Mutations in an antibody Fv modelled against a Nif11 domain-containing protein

The starting design was an antibody Fv that sat against a mostly helical, acidic face of a Nif11 domain-containing protein, engaging it through heavy CDR-H3 and light CDR-L1, CDR-L2 and framework. All structures and outcomes were computed predictions of the interface, and none was tested by experiment.

Target sequence: MSMINQLKDVKTKDFAKHCYESSSVDKLREASEGSADQSEMEHWGLTEGQWEEAIVAALADHEAKE

Starting design: VH: QVQLQQSGPGLVKPSQTLSLTCTVAGGSVSSSNYAWSWIRQPAGKGLEWIGRIDYDGTTYYNPSLKSRVTISVDTSKNQFSLRLSSVTAEDTAVYYCARVDAKYKDRPRGMDVWGKGTTVTVSS VL: AIRMTQSPSSLSASVGDRVTITCQASQDISIYLNWYQQKPGKAPKLLIYVANRLKTGVPSRFSGSGFGTDFTFTISSLQPEDIATYYCQQYYDDATTFGQGTKLEIK

Structure prediction before any mutation:
Amino acid sequence: MSMINQLKDVKTKDFAKHCYESSSVDKLREASEGSADQSEMEHWGLTEGQWEEAIVAALADHEAKE
Amino acid sequence: QVQLQQSGPGLVKPSQTLSLTCTVAGGSVSSSNYAWSWIRQPAGKGLEWIGRIDYDGTTYYNPSLKSRVTISVDTSKNQFSLRLSSVTAEDTAVYYCARVDAKYKDRPRGMDVWGKGTTVTVSS
Amino acid sequence: AIRMTQSPSSLSASVGDRVTITCQASQDISIYLNWYQQKPGKAPKLLIYVANRLKTGVPSRFSGSGFGTDFTFTISSLQPEDIATYYCQQYYDDATTFGQGTKLEIK
């Protein structure tokens, strides 16, 4: 079951899909361990928690295919 | 690296105020990446969250304790503290202080560093 | 307050067994769930945050999964040092709450 598809907030889900399609699993792991990216938050209209939620969902979906 | 050093009395009389202090070693209580929390555990029972204070002084408390709890920071001593008023025997527990990873301000992660605990007994 | 219910309350298993503990939230908490290990006489230790990310230094035999209301914590091959009580914790709202704990014993 895709974790991205379980996200409720539309902006968060859209960003997660973007991350899944455009970032490697290694880049998502690095992002998940760091601070929220302020530019991405502002561009996508996300709180820090929503940014993290999207990154973790995209990462989990990548890891499930491995 | 970061350690939390707990201090405070282990014996408190009913109706008094329990005061505990946690000193941050190897880090800053003022860091915007962290928040500071108190948790307690009666003997043989589960964990009960007491409250949290964020780097900017904002506090959040367990609703069941909120009327009796104050958490504060003393930046000059690099400490944060718990005051619990009007204690009864039901407040007997091990009290822990903990650091919260707060890099995500609206969803602080988890308590990644804990003090060793202070056993507090409320008894005449 | 968001209630967190763990199952089972206690269990016994043998070294090498796969152990599964569940945690159910009284409402949707998305991914905002931590797992802690508490060994006898010690403070709790954070193992897993955001439902499924292992804290640095935590052995890979530990894992977490779930979203929404139903969460699972797994030890793939139980070791003697895993004797502990395990707690889930939601941090979806400001009034974070712990599950009641699951006591794990080795046969």

Residues were numbered sequentially along each chain, not by an antibody scheme. Heavy Tyr104 lay against the target loop spanning Gly34 to Ala36, and heavy Arg109 formed a salt bridge with target Glu52. Light Ser30 and Tyr32 hydrogen bonded to target Glu53, while light Ile31 and Val50 covered target Val56. Further salt bridges joined light Asp28 to target Lys8 and light Arg53 to target Glu63. Each new design was compared with its parent, the best design up to that point.

1. Mutating heavy tyrosine 104 to lysine and light isoleucine 31 to valine was predicted to be strongly advantageous. Heavy Lys104 gave up much of the ring's packing but hydrogen bonded to the target backbone at Ser32 as well as Gly34, a role suited to an amine on a flexible chain. Heavy Arg109 gained a hydrogen bond to the target Ser32 side chain, and light Val31 touched target Met3 instead of Glu53 and Val56. This comparison could not separate the two mutations, and both were carried forward.

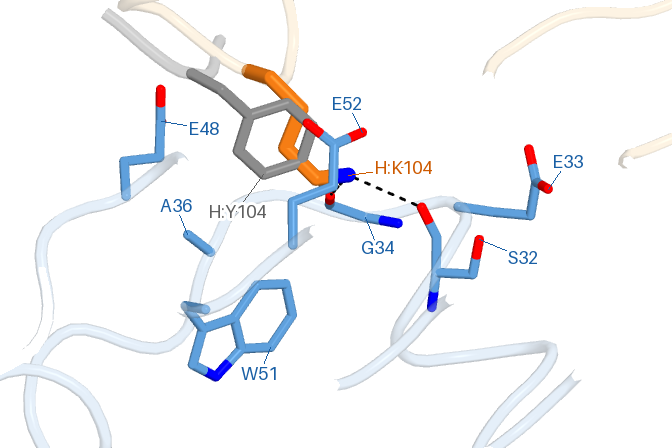
Heavy tyrosine 104 to lysine is shown near target Ser32, Gly34 and Glu52, with the old side chain gray, the new one orange and target residues blue. Only one of the repeated predictions is pictured each time, with dashes for its possible hydrogen bonds; some don't hold up in repeat predictions, and the text doesn't count them.

2. Heavy lysine 104 to arginine was predicted to be severely damaging. The arginine added a hydrogen bond to the target Ala31 backbone and a salt bridge with target Glu52. However, heavy Arg109 lost its links to the target Ser32 and Glu33 side chains, and heavy Lys103 left target Gly34. The larger guanidinium group may have made its contacts at its neighbours' expense, and lysine was retained.

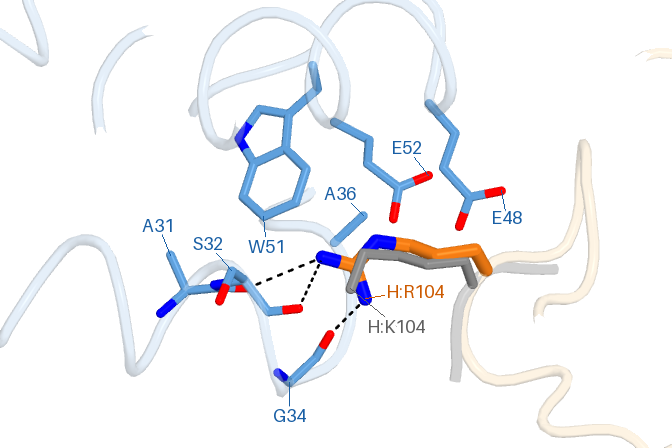
Heavy lysine 104 to arginine is shown with target Ala31, Ser32, Gly34 and Glu52.

3. Together, light tyrosine 49 to phenylalanine and light arginine 53 to tyrosine were predicted to be highly damaging. In the parent, light Tyr49 hydrogen bonded to target Glu33 and light Arg53 paired with target Glu63. The mutations removed the hydroxyl and the charge behind these contacts. No reliable pose emerged to show which loss mattered, and neither mutation was kept.

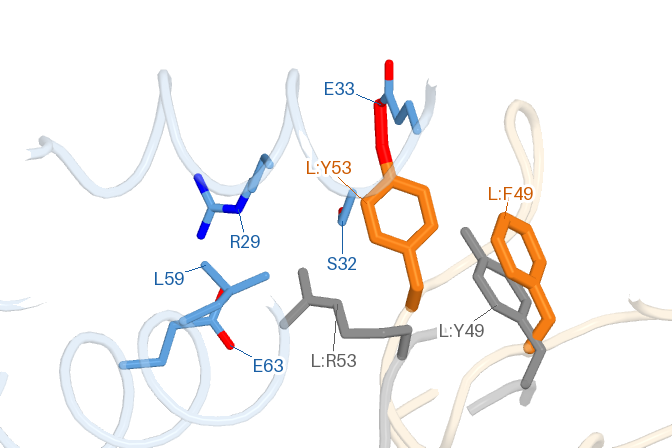
Light arginine 53 to tyrosine and light tyrosine 49 to phenylalanine appear beside target Glu33, Leu59 and Glu63.

4. The prediction for heavy arginine 107 to glutamine was strongly damaging, so the parent stood. This CDR-H3 arginine had only grazed target Glu48 and Gly49, yet the mutant could not be placed with confidence. Direct contacts did not explain the result, although a positive charge may have helped near so acidic a surface.

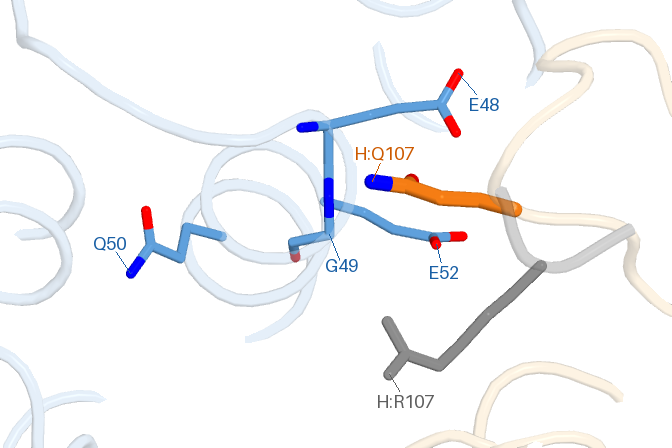
Heavy arginine 107 to glutamine is overlaid on the parent's pose near target Glu48 and Gly49.

5. A design combining heavy arginine 109 to leucine with light serine 30 to asparagine was predicted to be severely damaging and was dropped. Heavy Arg109 had bridged target Glu33 and Glu52 while hydrogen bonding to target Ser32, none of which a leucine side chain could do. Light Ser30 had bonded to target Glu53. The new pose was uncertain, and either mutation could have contributed.

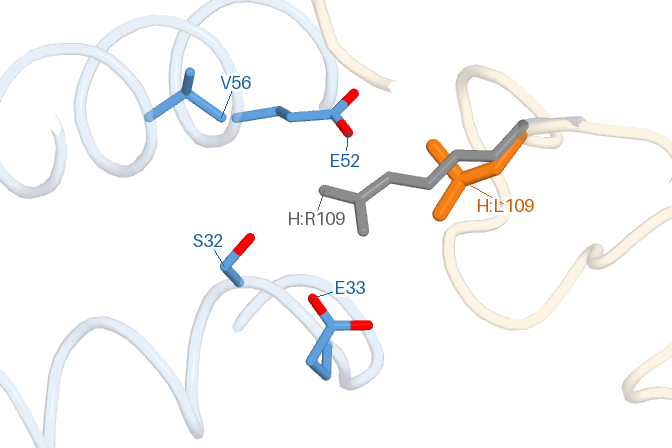
Heavy arginine 109 to leucine is overlaid on the parent's pose beside target Ser32, Glu33 and Glu52.

6. Heavy arginine 109 to tryptophan, made alone, was predicted to be highly damaging. It gave no dependable pose, and arginine stayed. A rigid, neutral indole could not pair with target Glu33 and Glu52 as arginine had, which suggested that the site needed charge and multiple hydrogen bond donors more than bulk.

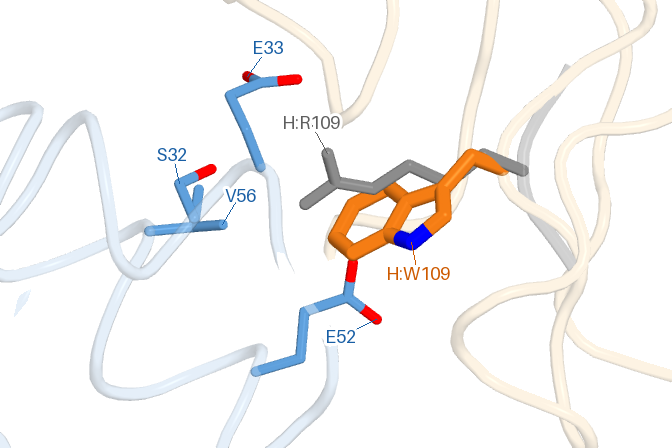
Heavy arginine 109 to tryptophan is laid onto the parent's pose with target Ser32, Glu33 and Glu52.

7. Changing heavy lysine 105 to asparagine and light asparagine 52 to valine was predicted to be strongly damaging. Light Val52 packed against target Ser32 and Val56, where the asparagine had made little contact, but the pose shifted. Heavy residue 105 lost its backbone hydrogen bond to target Glu48, and heavy Lys104 lost its bonds to target Ser32 and Gly34. The new packing apparently did not compensate. The pair was discarded without either mutation being singled out.

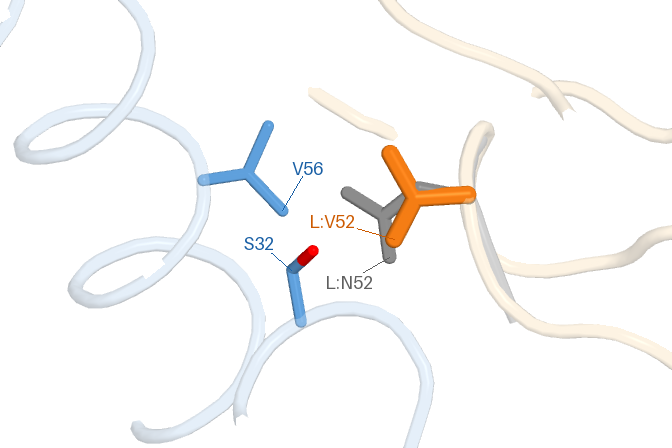
Light asparagine 52 to valine is shown near target Ser32 and Val56, with the parent laid onto the new pose.

8. On its own, light tyrosine 49 to phenylalanine was predicted to be damaging and was not adopted. Without its hydroxyl, this framework residue lost its hydrogen bond to target Glu33, and heavy Arg109 also let go of the target Glu33 and Ser32 side chains. The tyrosine may have positioned the glutamate for the arginine. The penalty was smaller than in design 3, implying that the light Arg53 mutation had added to the harm there.

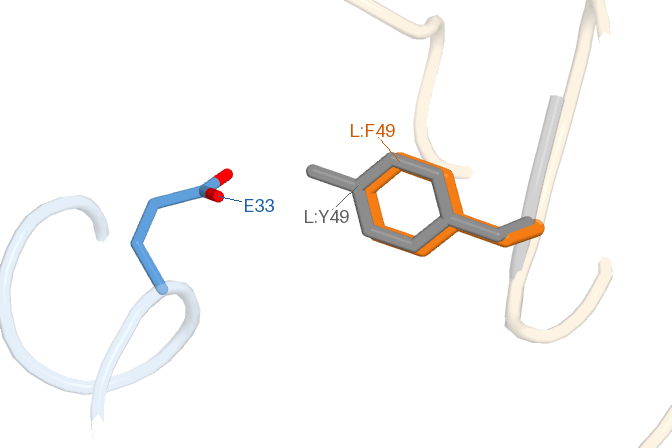
Light tyrosine 49 to phenylalanine is shown next to target Glu33.

9. Reverting light valine 31 to isoleucine was predicted to be advantageous, and this design became the parent. With one more carbon, the side chain lay against target Glu52, Glu53 and Val56 instead of Met3, and light Tyr32 gained a hydrogen bond to target Glu53. Fuller packing probably seated CDR-L1 better on the helix. Heavy Lys104 was now the only difference from the start, so it accounted for the gain in design 1.

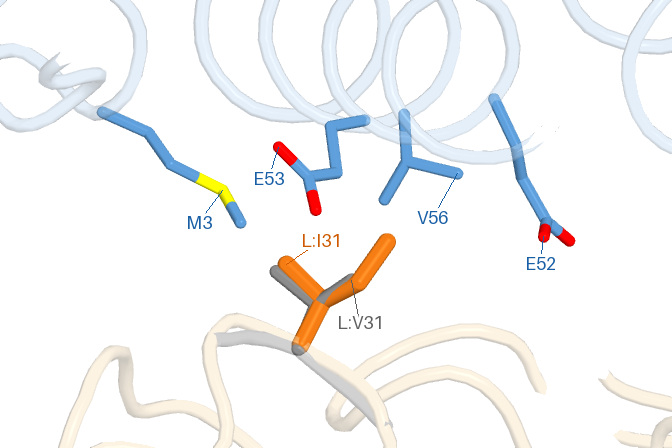
Light valine 31 to isoleucine appears with target Met3, Glu52, Glu53 and Val56.

10. A severely damaging effect was predicted for heavy lysine 104 to glycine. The hydrogen bonds from this position to the target Ser32 and Gly34 backbone disappeared. Heavy Lys105 took them over but lost its own bond to target Glu48, while heavy Arg109 lost the target Ser32 side chain. The rearranged loop seemed a poor substitute, and the parent was kept.

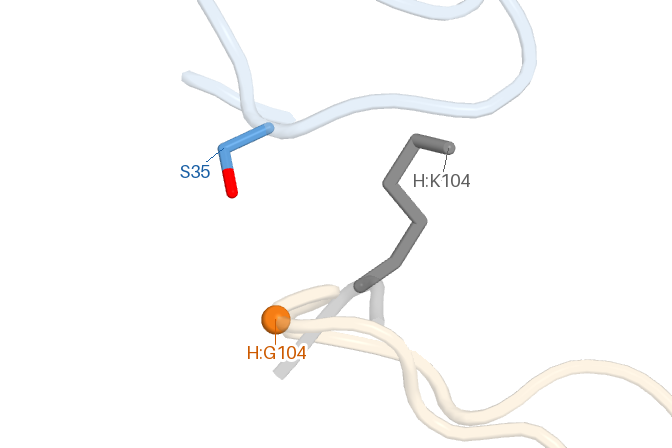
Heavy lysine 104 to glycine is shown near target Ser35, with the parent laid onto the new pose.

11. Light arginine 53 to aspartate was predicted to be highly damaging and was rejected. Despite lying near target Arg29, the arginine had rested on target Leu59 and paired with target Glu63. Aspartate did neither and placed a negative charge close to target Glu33, which lost its salt bridge with heavy Arg109. Lost contacts and repulsion probably both contributed.

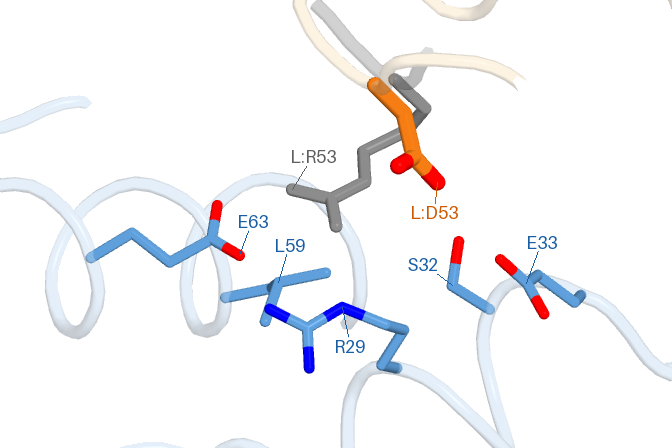
Light arginine 53 to aspartate is shown among target Arg29, Glu33, Leu59 and Glu63.

12. Pairing heavy lysine 103 to phenylalanine with light arginine 53 to asparagine was predicted to be strongly damaging. In the parent, heavy Lys103 touched target Gly34 and light Arg53 reached target Leu59 and Glu63. Removing two positive charges may have reduced attraction to the acidic target, but the pose was too uncertain to interpret. Neither mutation went forward.

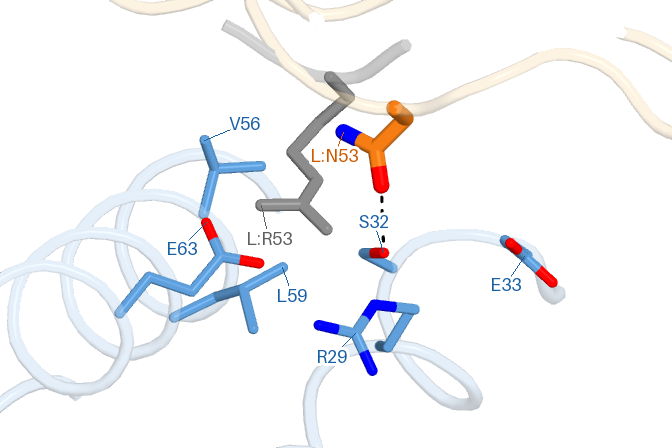
Light arginine 53 to asparagine appears with target Arg29, Glu33, Leu59 and Glu63.

13. Light arginine 53 to lysine was predicted to be severely damaging, leaving the parent in place. Lysine kept the charge and remained close to target Arg29, but it paired with target Glu33 instead of Glu63 and no longer covered target Leu59. Charge alone therefore seemed insufficient without the reach and flat guanidinium group of arginine.

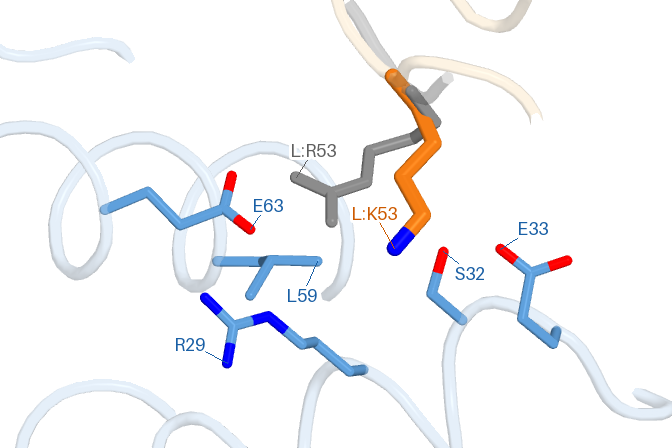
Light arginine 53 to lysine is shown beside target Arg29, Glu33, Leu59 and Glu63.

14. Light alanine 51 to phenylalanine was predicted to be advantageous and gave the new parent. The CDR-L2 alanine had made no consistent contact, whereas the ring reached target Met3 and Val56. The benefit plausibly came from burying these nonpolar side chains while leaving the polar contacts intact.

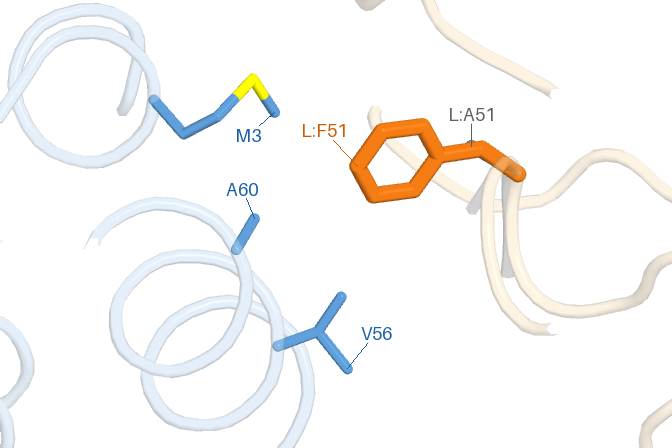
Light alanine 51 to phenylalanine is shown with target Met3, Val56 and Ala60.

15. Heavy lysine 105 to arginine was predicted to be tolerated, with essentially no change, and was not carried forward. Both residues hydrogen bonded to target Glu48 through their own backbone, which probably explained why one long, basic side chain could replace another.

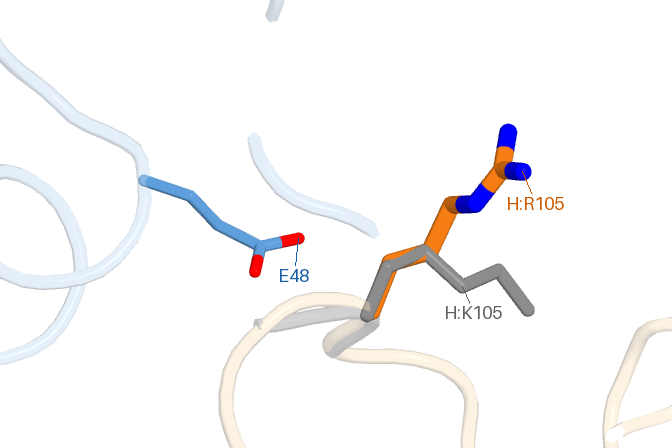
Heavy lysine 105 to arginine appears next to target Glu48.

16. For light arginine 53 to leucine, the predicted effect was highly damaging. Leucine could not form the salt bridge with target Glu63 and only brushed target Leu59, while light Phe67 lost contact with target Leu7. A shorter, nonpolar side chain apparently replaced neither the packing nor the charge of arginine, which was retained.

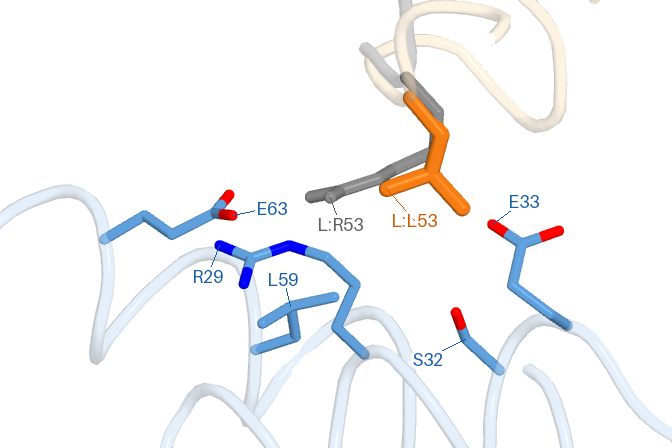
Light arginine 53 to leucine is shown near target Ser32, Leu59 and Glu63.

17. Light serine 30 to asparagine with light isoleucine 31 to serine was predicted to be strongly damaging and was set aside. The original residues had supplied a hydrogen bond to target Glu53 and packing against target Glu52, Glu53 and Val56. The mutant had no trustworthy pose. A cost from shrinking light residue 31 would agree with design 9, but light Asn30 also appeared in design 5 and could have shared the blame.

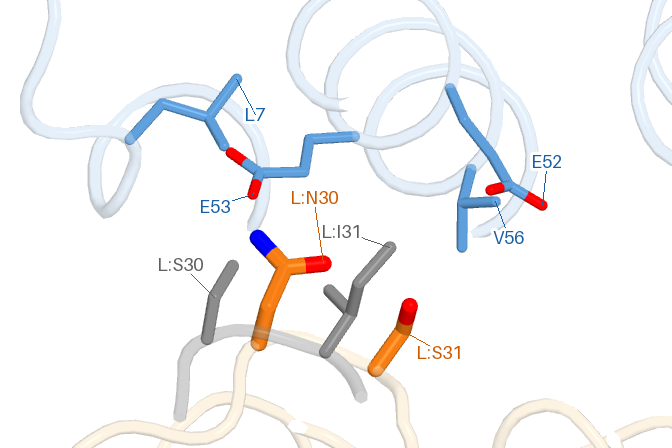
Light isoleucine 31 to serine and light serine 30 to asparagine appear with target Glu52, Glu53 and Val56.

18. Heavy lysine 103 to tyrosine was predicted to be severely damaging and was not kept. The tyrosine lost the contact with target Gly34 and scarcely reached target Glu33. Heavy Lys104 also lost both hydrogen bonds to the target backbone and its packing against target Glu52, suggesting that the mutation had disturbed the neighbouring part of CDR-H3.

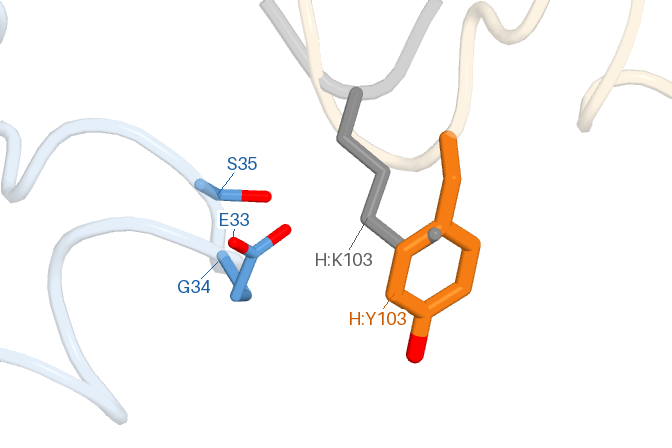
Heavy lysine 103 to tyrosine is shown beside target Glu33, Gly34 and Ser35.

Design 14 was the best overall, with a confidently modelled interface and a large predicted advantage over the start. It carried two net mutations, heavy tyrosine 104 to lysine and light alanine 51 to phenylalanine.

Final design: VH: QVQLQQSGPGLVKPSQTLSLTCTVAGGSVSSSNYAWSWIRQPAGKGLEWIGRIDYDGTTYYNPSLKSRVTISVDTSKNQFSLRLSSVTAEDTAVYYCARVDAKKKDRPRGMDVWGKGTTVTVSS VL: AIRMTQSPSSLSASVGDRVTITCQASQDISIYLNWYQQKPGKAPKLLIYVFNRLKTGVPSRFSGSGFGTDFTFTISSLQPEDIATYYCQQYYDDATTFGQGTKLEIK

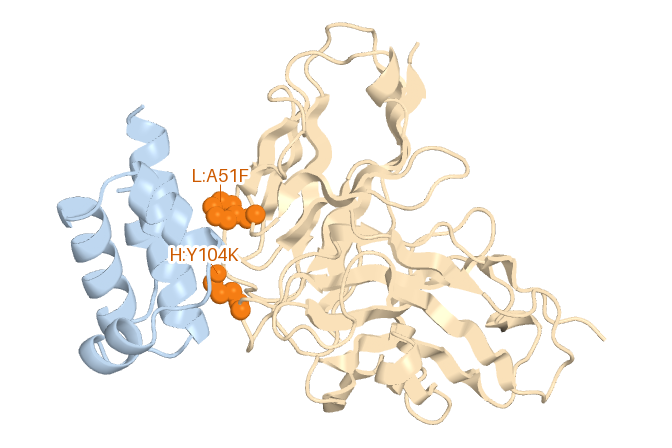
The whole final complex is shown with the target pale blue, the binder pale orange and the side chains that differ from the start as orange spheres.

Against this target, the predictions favored a basic CDR-H3 rich in hydrogen bond donors. Heavy position 104 did best with lysine, which bonded to the target backbone at Ser32 and Gly34. Heavy position 109 called for arginine between target Glu33 and Glu52, apparently supported by the hydroxyl of light Tyr49. Heavy Lys103 and Arg107 were worth keeping despite their modest contacts, while heavy position 105 accepted lysine or arginine.

On the light chain, the predictions favored arginine at position 53 to reach target Leu59 and Glu63, and substantial nonpolar side chains around target Val56 and Met3, namely light Ile31 and Phe51. Light Asp28, Ser30, Tyr32, Val50 and Phe67 completed the interface but were never varied alone. The predictions argued against removing positive charges, placing aromatic rings at heavy positions 103, 104 or 109, and adding a local contact at the cost of the network around target Ser32 to Gly34. They also argued against treating lysine and arginine as interchangeable where the side chain itself made the contact.